A tyrosine in a surface loop is the landmark of this site on a CSD domain-containing protein from Oscillospiraceae. The binder is an antibody Fv. Every structure here is computed, and every verdict on binding comes from a prediction about the interface, never from an experiment.

Target: MKGTIKFFNTKRGYGFITGEDGNDYFLHISAIESFAGVYPVGGQKVEYGEIYDAPKGKEARHVILVEQ

Starting antibody: VH: EVQLVESGGGLVQPGGSLRLSCAASGFTVSDSWIHWVRQAPGQGLEWVAYINSEFGMISYADSVKGRFTISADTSKNTAYLQMNSLRAEDTAVYYCARGELYEGSGGSYTPAAYWGQGTLVTVSS VL: DIQMTQSPSSLSASVGDRVTITCRASQSFRYRFAWYQQKPGKAPKLLIYSATTLQSGVPSRFSGSRSGTDFTLTISSLQPEDFATYYCQQGGRRKAQYTFGQGTKVEIK

The predicted pose of the binder on its target:
């Protein structure tokens, strides 16, 4: 599944992805695979392996940040 | 003033265990990126592990997975590295370091801005 | 997997010389690059972050630059306290780990 970072709050460690399906998905920093100190930035392309139904809404899981 | 102080290093037999401590002051461990980085004698720097308790994130280098466990104790403001099944190649000075958030034109990231002075681990018969 | 190739692995220089150290990344994405200085028996010290920005308290004789996948640390006029080993580090991208270059030892001639 593919999408774009809508925004990401680095201090709070969360943001949203706008999927190619037009829906927004919650992104917590812990859902990013192989995180190595580089934070997501708005407009960055992503891939995600799963949509998880959490109590607060749908979340992206197994997220990979894609190079531009 | 940000400080990190490592302790718990020493001489240990192969197959043995040690627990390293990283006592922090001037910041809160639980909401920080805490790293362990090691340096074998005469060699370069090798990243070992990180923890961020606030985000629930832990990661290990492949060379230590399954043998080392990173943790933090909020009440003591201290991070730990539990090292089991030690090998000769684990002989190194072990540093703890704090990542600091820097914002730049290319985005945000957390280089290791603050370092302790290290503790020596020697794995030898 | 990001690989860092640092060159030279060592150099000899005199006080007052201009010194240049280069790291080449296998890939480059944004300015997430750092330089560290380490003196014998001491912890590494962050010199430069975001490829070009000096850390607070670092002398202005140090500078960093980027051209494509090549990152350069320059010391405009080498001082006695600058004899040390220098490491580059690129912050990770997809599946990247924290990675250091192998180091450049700067020795007095």
């Amino acid at each position: 599944m593919k999408g774009t970072i809508k925004f990401f709050n680095t201090k709070r460690g969360y943001g949203f992805i706008t999927g190619e399906d037009g829906n927004d998905y919650f992104l917590h920093i812990s859902a990013i695979e192989s995180f190595a100190g580089v934070y997501p930035v708005g407009g960055q392309k992503v891939e995600y392996g799963e949509i998880y139904d959490a109590p607060k809404g749908k979340e992206a899981r197994h997220v990979i940040l894609v190079e531009q | 003033e940000v400080q990190l102080v490592e302790s718990g290093g020493g001489l240990v037999q192969p197959g043995g265990s040690l627990r390293l401590s990283c006592a922090a002051s001037g910041f809160t461990v639980s909401d920080s990126w805490i790293h362990w980085v090691r340096q074998a004698p005469g060699q370069g720097l090798e990243w070992v592990a990180y923890i961020n308790s606030e985000f629930g994130m832990i990661s290990y280098a492949d060379s230590v997975k399954g043998r080392f466990t990173i943790s933090a104790d909020t009440s003591k403001n201290t991070a730990y590295l539990q090292m089991n099944s030690l090998r000769a190649e684990d002989t190194a000075v072990y540093y703890c370091a704090r990542g600091e958030l820097y914002e730049g034109s290319g985005g945000s990231y957390t280089p290791a801005a603050y370092w302790g002075q290290g503790t020596l681990v020697t794995v030898s018969s | 997997d990001i690989q860092m190739t640092q060159s030279p692995s060592s150099l000899s220089a005199s006080v007052g010389d201009r010194v240049t150290i280069t790291c080449r990344a296998s890939q480059s994405f944004r300015y997430r690059f750092a330089w560290y200085q380490q003196k014998p028996g001491k912890a590494p010290k962050l010199l430069i972050y975001s490829a070009t920005t000096l850390q607070s308290g670092v002398p202005s004789r140090f500078s960093g630059s980027r051209s494509g996948t090549d990152f350069t640390l320059t010391i405009s006029s080498l001082q006695p306290e600058d004899f040390a080993t220098y490491y580059c580090q690129q912050g990770g991208r997809r599946k990247a780990q924290y990675t250091f270059g192998q180091g450049t030892k700067v020795e007095i001639k």

Numbering is sequential along each chain. Residues marked heavy or light are the antibody's; all others, including the landmark Tyr39, are the target's. Each round modifies the parent sequence, the best design so far, and is compared with it.

## Round 1

Heavy Tyr109 rests on Val38, light Gly91 grazes Ala36 and Val38, and light Tyr98 contacts Ala36 and hydrogen-bonds to Gly37's backbone. What follows from heavy Y109K with light G91A and Y98W?

Predicted affinity falls, and no reliable pose emerges. Tryptophan may crowd the loop, but the three effects cannot be separated.

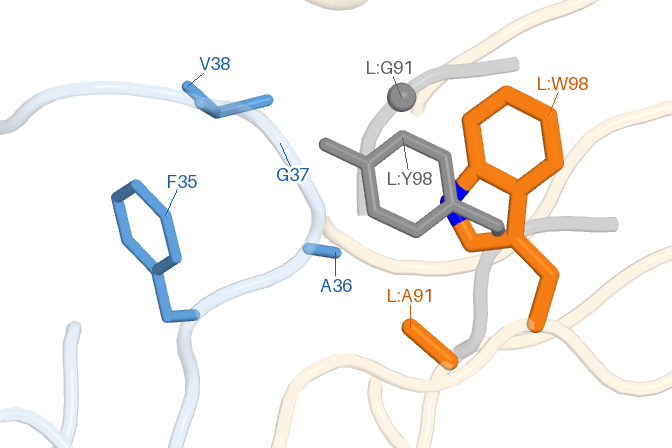
Light Y98W and G91A near Ala36, Gly37 and Val38, with old side chains gray, new ones orange and target residues blue. Throughout, dashed lines are the polar contacts of just the one model drawn; the text follows the consensus of the predictions, so the two can differ.

## Round 2

Heavy Tyr50 hydrogen-bonds to Phe35's backbone, while heavy Leu101 and Thr110 lie against Tyr39, the threonine also pairing backbones with Gly37. How do heavy Y50R, L101F and T110I fare?

The predicted loss is large, and the pose becomes uncertain. Disturbing the neighbors of both target rings at once may be too much.

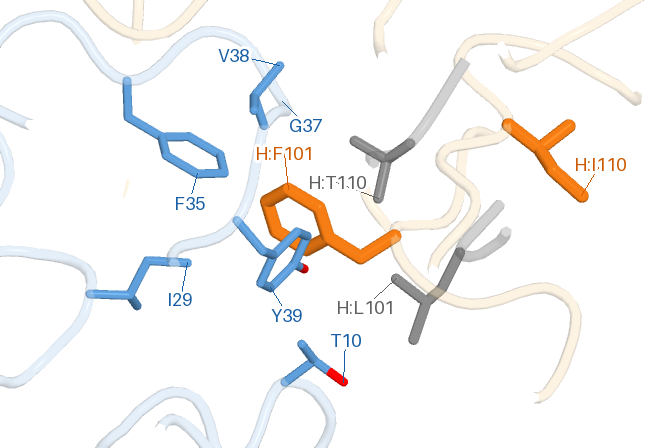
Heavy L101F and T110I, overlaid on the earlier pose, near Phe35, Gly37 and Tyr39.

## Round 3

Heavy Phe55 covers Arg12, Gly13, His28 and Ile29; light Phe29 has no steady contact. What do heavy F55I and light F29V do?

Predicted affinity drops sharply, leaving no dependable pose. Branched isoleucine may cover that patch poorly compared with a flat ring.

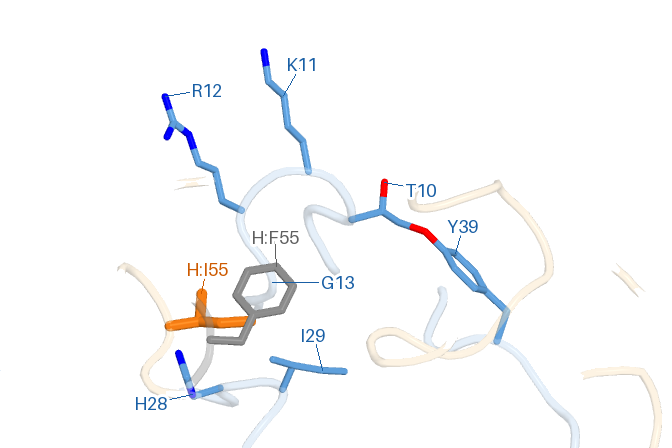
Heavy F55I beside Arg12, Gly13, His28 and Ile29.

## Round 4

Heavy F55L replaces the same ring, light G91R alters the glycine near Ala36, and light R94A removes an arginine lying on Ile64. Where does this variant rank?

Far lower, again without a trustworthy pose. A second aliphatic replacement hints that the heavy Phe55 ring matters, though the light substitutions could also be responsible.

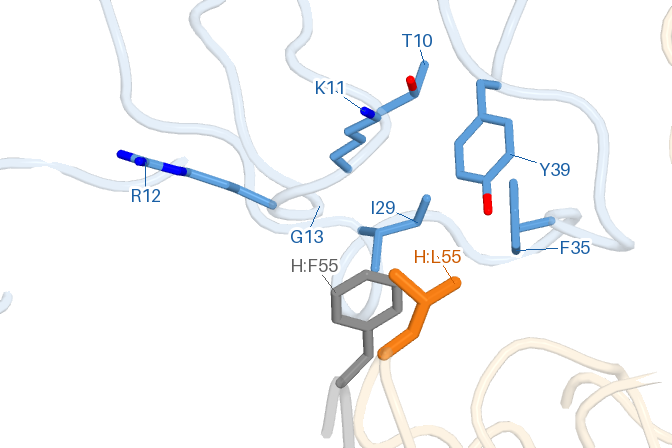
Heavy F55L near Arg12, Gly13 and Ile29.

## Round 5

Heavy Met57 spans Ile29, Ser30 and Phe35, and light Tyr98 meets Ala36 and Gly37. What happens with heavy M57V and light Y98L?

Predicted affinity holds about level, and the parent sequence stays. Heavy Val57 reaches only Ser30, and light Leu98 keeps Ala36 without the hydrogen bond. New packing by heavy Phe55 on Tyr39 and light Ala96 on Phe35 may compensate.

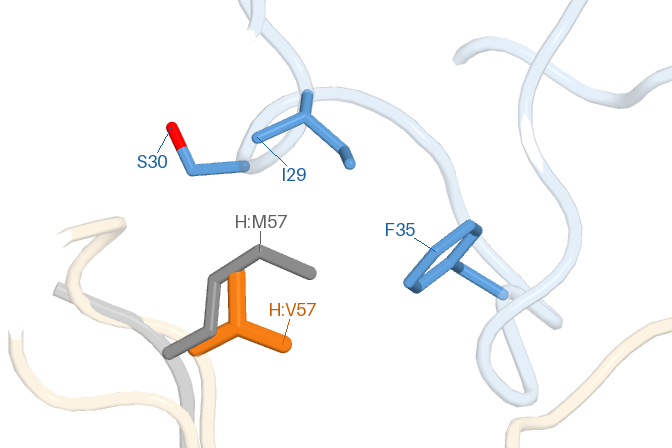
Heavy M57V beside Ile29, Ser30 and Phe35.

## Round 6

Heavy Ser108 pairs backbones with Tyr39, heavy Tyr109 rests on Val38, and light Tyr98 meets Ala36 and Gly37. What comes of heavy S108R and Y109E with light Y98L?

Predicted affinity rises greatly, and all three enter the parent sequence. Heavy Arg108 keeps the backbone pairing and reaches Thr10, packing and hydrogen-bonding there. Heavy Glu109 still contacts Val38, while light Leu98 only brushes Ala36. Arginine's length and polar tip are a plausible explanation, though not an isolated one.

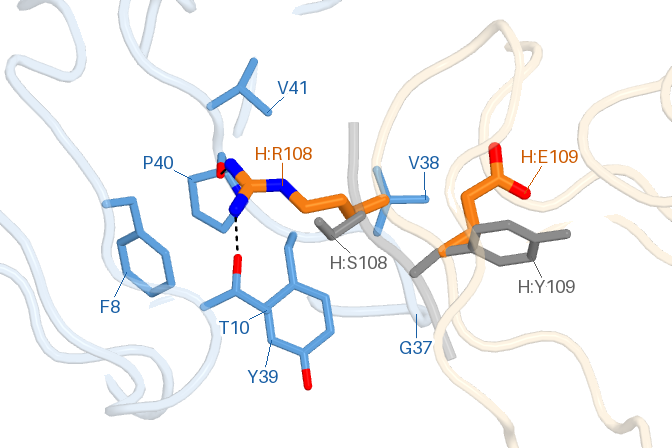
Heavy S108R and Y109E near Thr10, Val38 and Tyr39.

## Round 7

Heavy Arg108 links Thr10 and Tyr39, and heavy Glu109 touches Val38. How do heavy R108G and E109Y compare?

They bring a large predicted loss and no reliable pose. Glycine cannot reach Thr10 and may loosen the backbone that pairs with Tyr39.

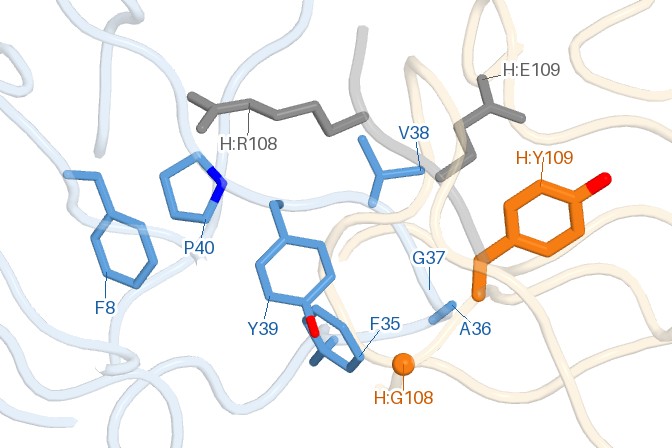
Heavy R108G and E109Y, overlaid on the earlier pose, near Phe8, Val38 and Tyr39.

## Round 8

Heavy Phe55 now contacts Arg12, Gly13, Ile29 and Tyr39, heavy Glu109 meets Val38, and light Arg30 grazes Glu67. What about heavy F55W and E109L with light R30N?

Predicted affinity is much lower, and the pose is unresolved. Heavy position 55 may need phenylalanine's particular size and shape, although none of its replacements comes alone.

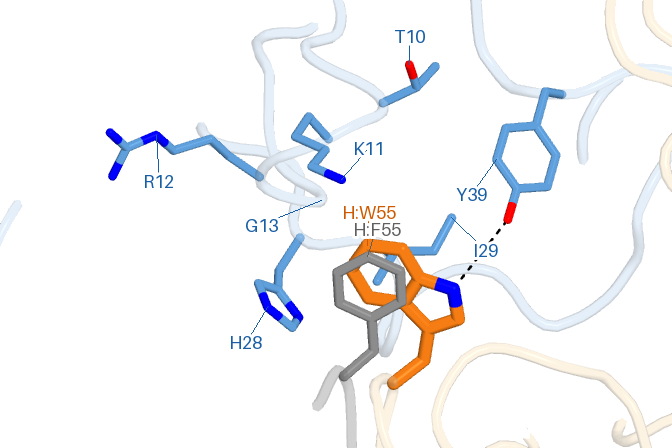
Heavy F55W near Arg12, Gly13, Ile29 and Tyr39.

## Round 9

Heavy Ala112 has no steady target contact, and light Gly91 skims Ala36. What is the effect of heavy A112M and light G91P?

The variant ranks higher and becomes the parent sequence. Light Pro91 packs against Ala36, as light Leu98 now does, while heavy Met112 makes no steady contact. Proline may stiffen its loop while supplying a compact nonpolar surface, but an indirect contribution from methionine remains possible.

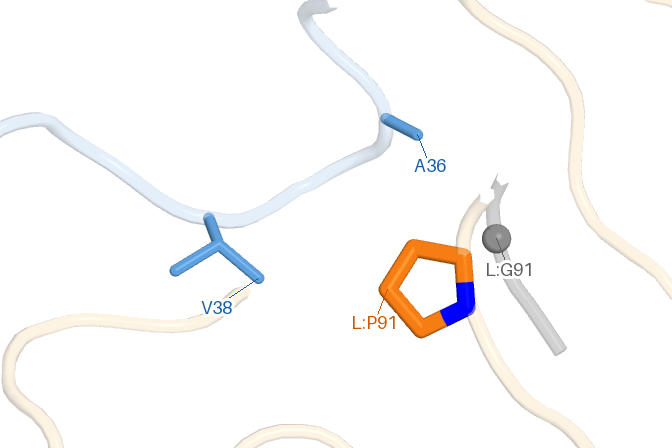
Light G91P beside Ala36 and Val38.

## Round 10

Light Ala96 pairs backbones with Glu33 and touches Phe35; light Leu98 sits on Ala36. What do light A96I and L98I bring?

A steep fall in predicted affinity. Light Ile98 retains Ala36, but light Ile96 loses steady contact with the target. Its branched bulk may prevent the close approach that backbone pairing requires.

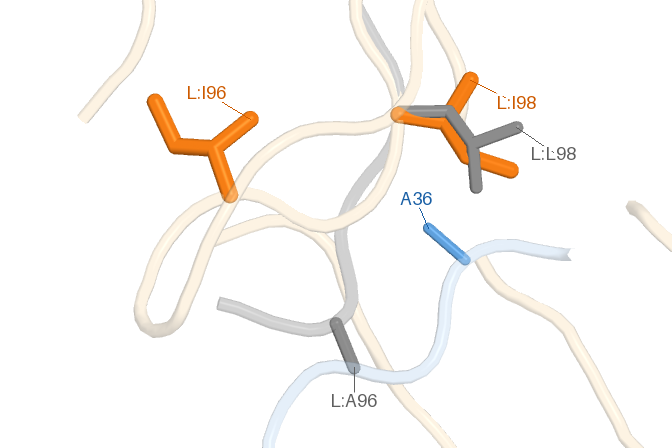
Light A96I and L98I near Ala36, with the old binder overlaid on the new pose.

## Round 11

Heavy Gly107 barely reaches Val41, and light Arg32 lies against Val38. How does predicted affinity respond to heavy G107Q and light R32S?

It rises, and both substitutions are carried forward. Heavy Gln107 has no steady contact and light Ser32 only grazes Val38, but light Arg30 now packs against Gln44 and hydrogen-bonds to it. Removing a bulky, like-charged neighbor may let that arginine settle, though neither substitution is tested alone.

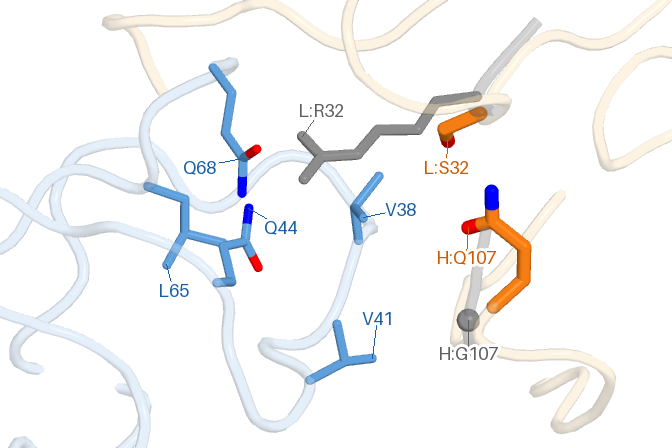
Light R32S and heavy G107Q near Val38, Val41 and Gln44.

## Round 12

Heavy Tyr50 packs against Phe35 and hydrogen-bonds to its backbone; light Leu98 contacts Ala36. Where do heavy Y50D and light L98F place the design?

It ranks much lower, with no dependable pose. Short, charged aspartate probably cannot reproduce tyrosine's reach or ring packing, and the added phenylalanine's share is unknown.

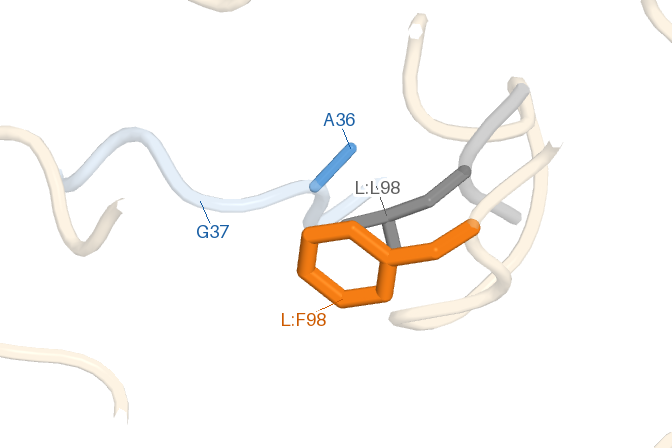
Light L98F near Ala36 and Gly37.

## Round 13

Heavy Met57 lies across Ile29, Ser30 and Phe35, while heavy Glu109 now just brushes Gly37 and Val38. What results from heavy M57K and E109Y?

Predicted affinity is lower. Heavy Lys57 keeps Ser30 and hydrogen-bonds to Ile32's backbone, but leaves Ile29 and Phe35. Heavy Tyr109 packs on Val38, and light Arg30 loses Gln44. Since heavy Val57 gives up the same packing in round 5 without a net predicted loss, lysine's charge or the lost Gln44 contact may matter more.

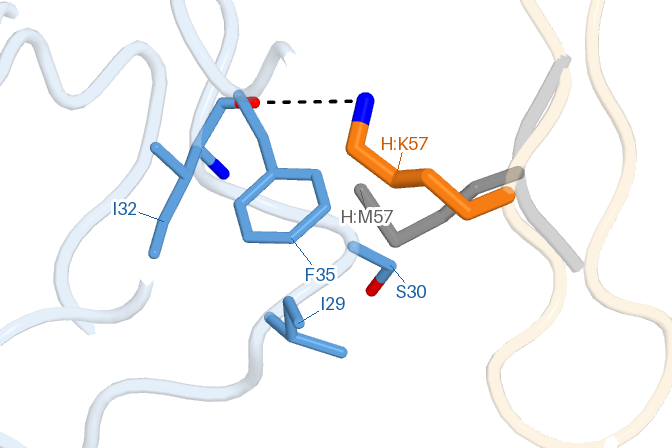
Heavy M57K near Ile29, Ser30, Ile32 and Phe35.

## Round 14

Light Arg93 loosely touches Ser34 and the stretch from Ile64 to Glu67, and light Arg94 forms a salt bridge with Glu47. What do light R93N and R94Y change?

Predicted affinity falls a long way. Light Asn93 makes a backbone hydrogen bond to Ser34 and light Tyr94 packs on Ile64, but the salt bridge disappears. This acidic edge of the site probably favors positive charge.

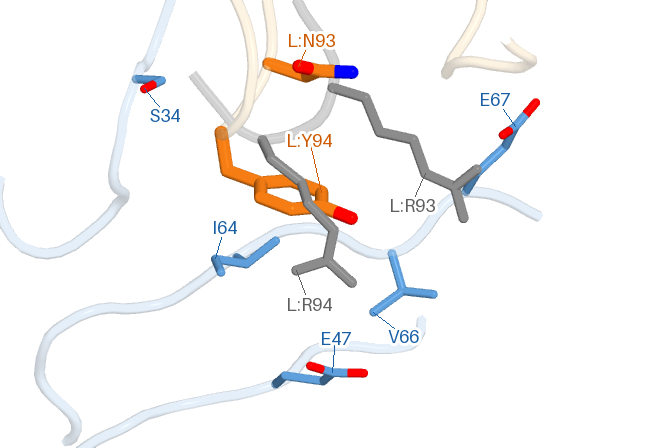
Light R94Y and R93N near Ser34, Glu47, Ile64 and Glu67.

## Round 15

Heavy Tyr50 engages Phe35, heavy Arg108 hydrogen-bonds to Thr10 and the backbones of Phe8 and Tyr39, and light Gly92 skims Ser34 and Ala36. How do heavy Y50R and R108L fare with light G92M?

The result is a large predicted loss. Heavy Arg50 preserves the Phe35 contacts, and light Met92 barely meets Ser34. Heavy Leu108 still packs on Thr10 and pairs with Tyr39, but the hydrogen bonds to Phe8 and Thr10 vanish, suggesting that arginine's polar tip counts. Light Arg30 also loses its bond to Gln44.

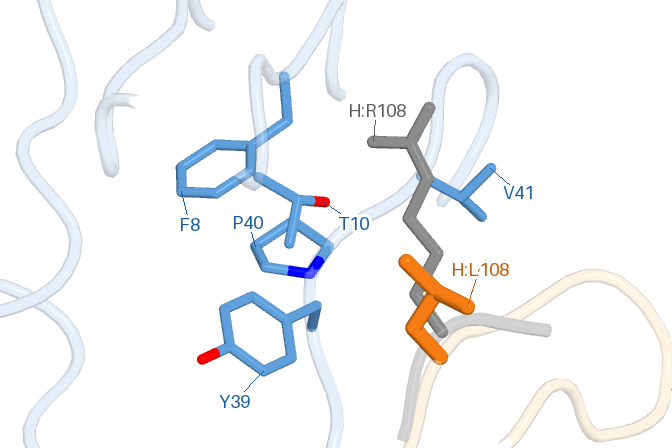
Heavy R108L near Phe8, Thr10 and Tyr39.

## Round 16

Heavy Trp33 contacts Phe35 and hydrogen-bonds to Tyr39, while light Arg30 hydrogen-bonds with Tyr39, Gln44 and Glu67. What follows from heavy W33F and light R30Y?

This pair ranks lower. Heavy Phe33 still touches both target rings, and light Tyr30 packs on Val38 and Leu65, but neither keeps the hydrogen bonds. Packing alone seems an incomplete replacement.

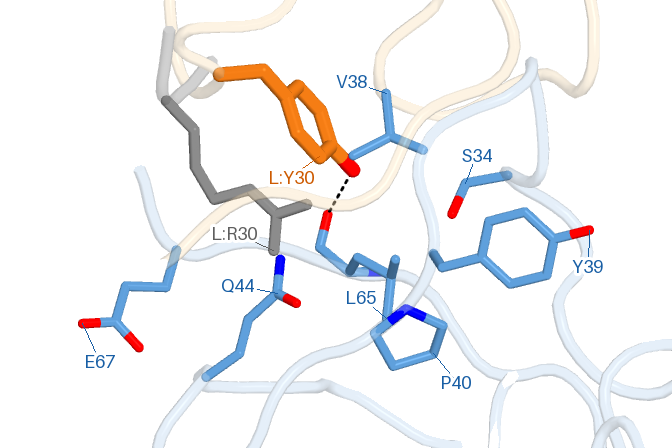
Light R30Y near Val38, Tyr39, Gln44 and Leu65.

## Round 17

Light Phe29 now rests on Val38 and Leu65, and light Ser32 grazes Val38. What happens with light F29L and S32G?

Predicted affinity is essentially unchanged, so the parent sequence stands. Light Leu29 only brushes Glu67, light Gly32 still grazes Val38, and light Arg30 loses Gln44. The contacts do not explain this tolerance, which also weakens the case for Gln44 in earlier rounds.

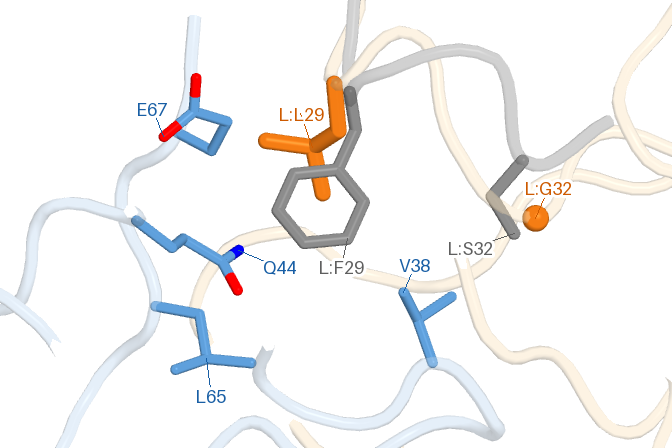
Light F29L and S32G near Val38, Gln44, Leu65 and Glu67.

## Round 18

Heavy Tyr50 engages Phe35, and heavy Thr110 hydrogen-bonds to Gly37's backbone while touching Tyr39. What is the outcome of heavy Y50N and T110P?

Predicted affinity is far lower. The pose shifts, neither new residue makes steady contact, and heavy Trp33 loses its packing on Phe35 and Tyr39. Asparagine may be too short, and proline has neither a backbone NH nor a hydroxyl to offer Gly37.

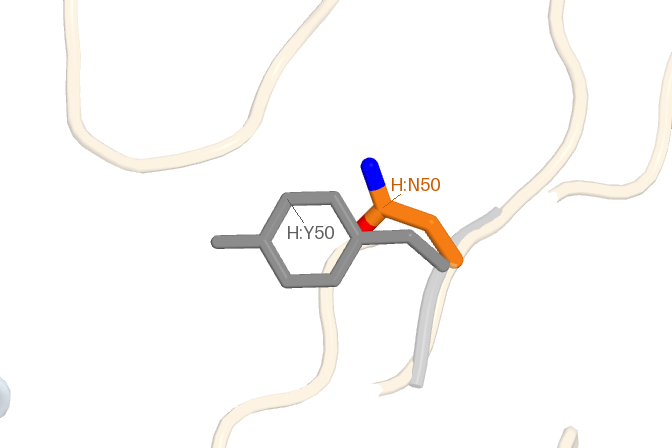
Heavy Y50N, with the old binder overlaid on the new pose and no target residue close enough to draw.

## What the target wants

The best design comes from round 11. It ranks far higher than the start, has a confidently predicted interface, and carries heavy G107Q, S108R, Y109E and A112M with light R32S, G91P and Y98L.

Final antibody: VH: EVQLVESGGGLVQPGGSLRLSCAASGFTVSDSWIHWVRQAPGQGLEWVAYINSEFGMISYADSVKGRFTISADTSKNTAYLQMNSLRAEDTAVYYCARGELYEGSGQRETPMAYWGQGTLVTVSS VL: DIQMTQSPSSLSASVGDRVTITCRASQSFRYSFAWYQQKPGKAPKLLIYSATTLQSGVPSRFSGSRSGTDFTLTISSLQPEDFATYYCQQPGRRKAQLTFGQGTKVEIK

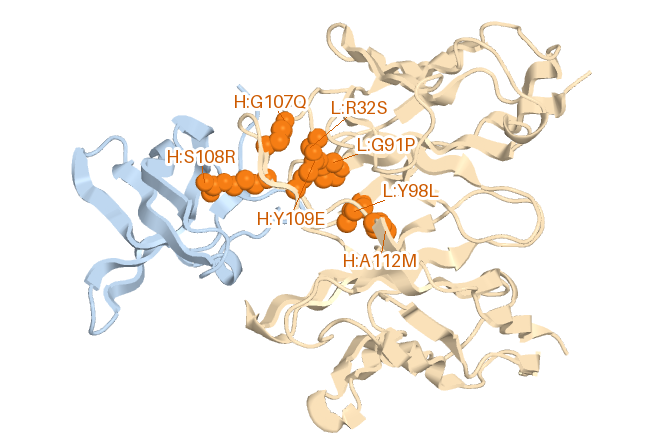
The final complex, with the target pale blue, the binder pale orange and side chains that differ from the start as orange spheres.

The predictions favor a close grip on the loop from Phe35 to Tyr39, although substitutions always come in groups, so individual preferences remain inferences. Heavy Trp33 and Tyr50 combine rings with hydrogen-bond donors, heavy Leu101 adds nonpolar packing on Tyr39, and heavy Thr110 bonds to Gly37. Heavy Arg108 pairs with Tyr39 while reaching Phe8 and Thr10. Nearby, the patch at Arg12, Gly13 and Ile29 suits phenylalanine at heavy 55, with an uncharged neighbor at heavy 57.

On the light chain, the predictions favor compact nonpolar Pro91 and Leu98 against the target's Ala36, and a small residue at 96 for backbone pairing with Glu33. Light Arg30 supplies hydrogen bonds and light Arg94 a charge for Glu47, while light 29 and 32 appear more tolerant. They argue against trading hydrogen bonds or salt bridges for packing alone, adding bulk at light 96, and replacing heavy Tyr50, Phe55, Arg108 or Thr110.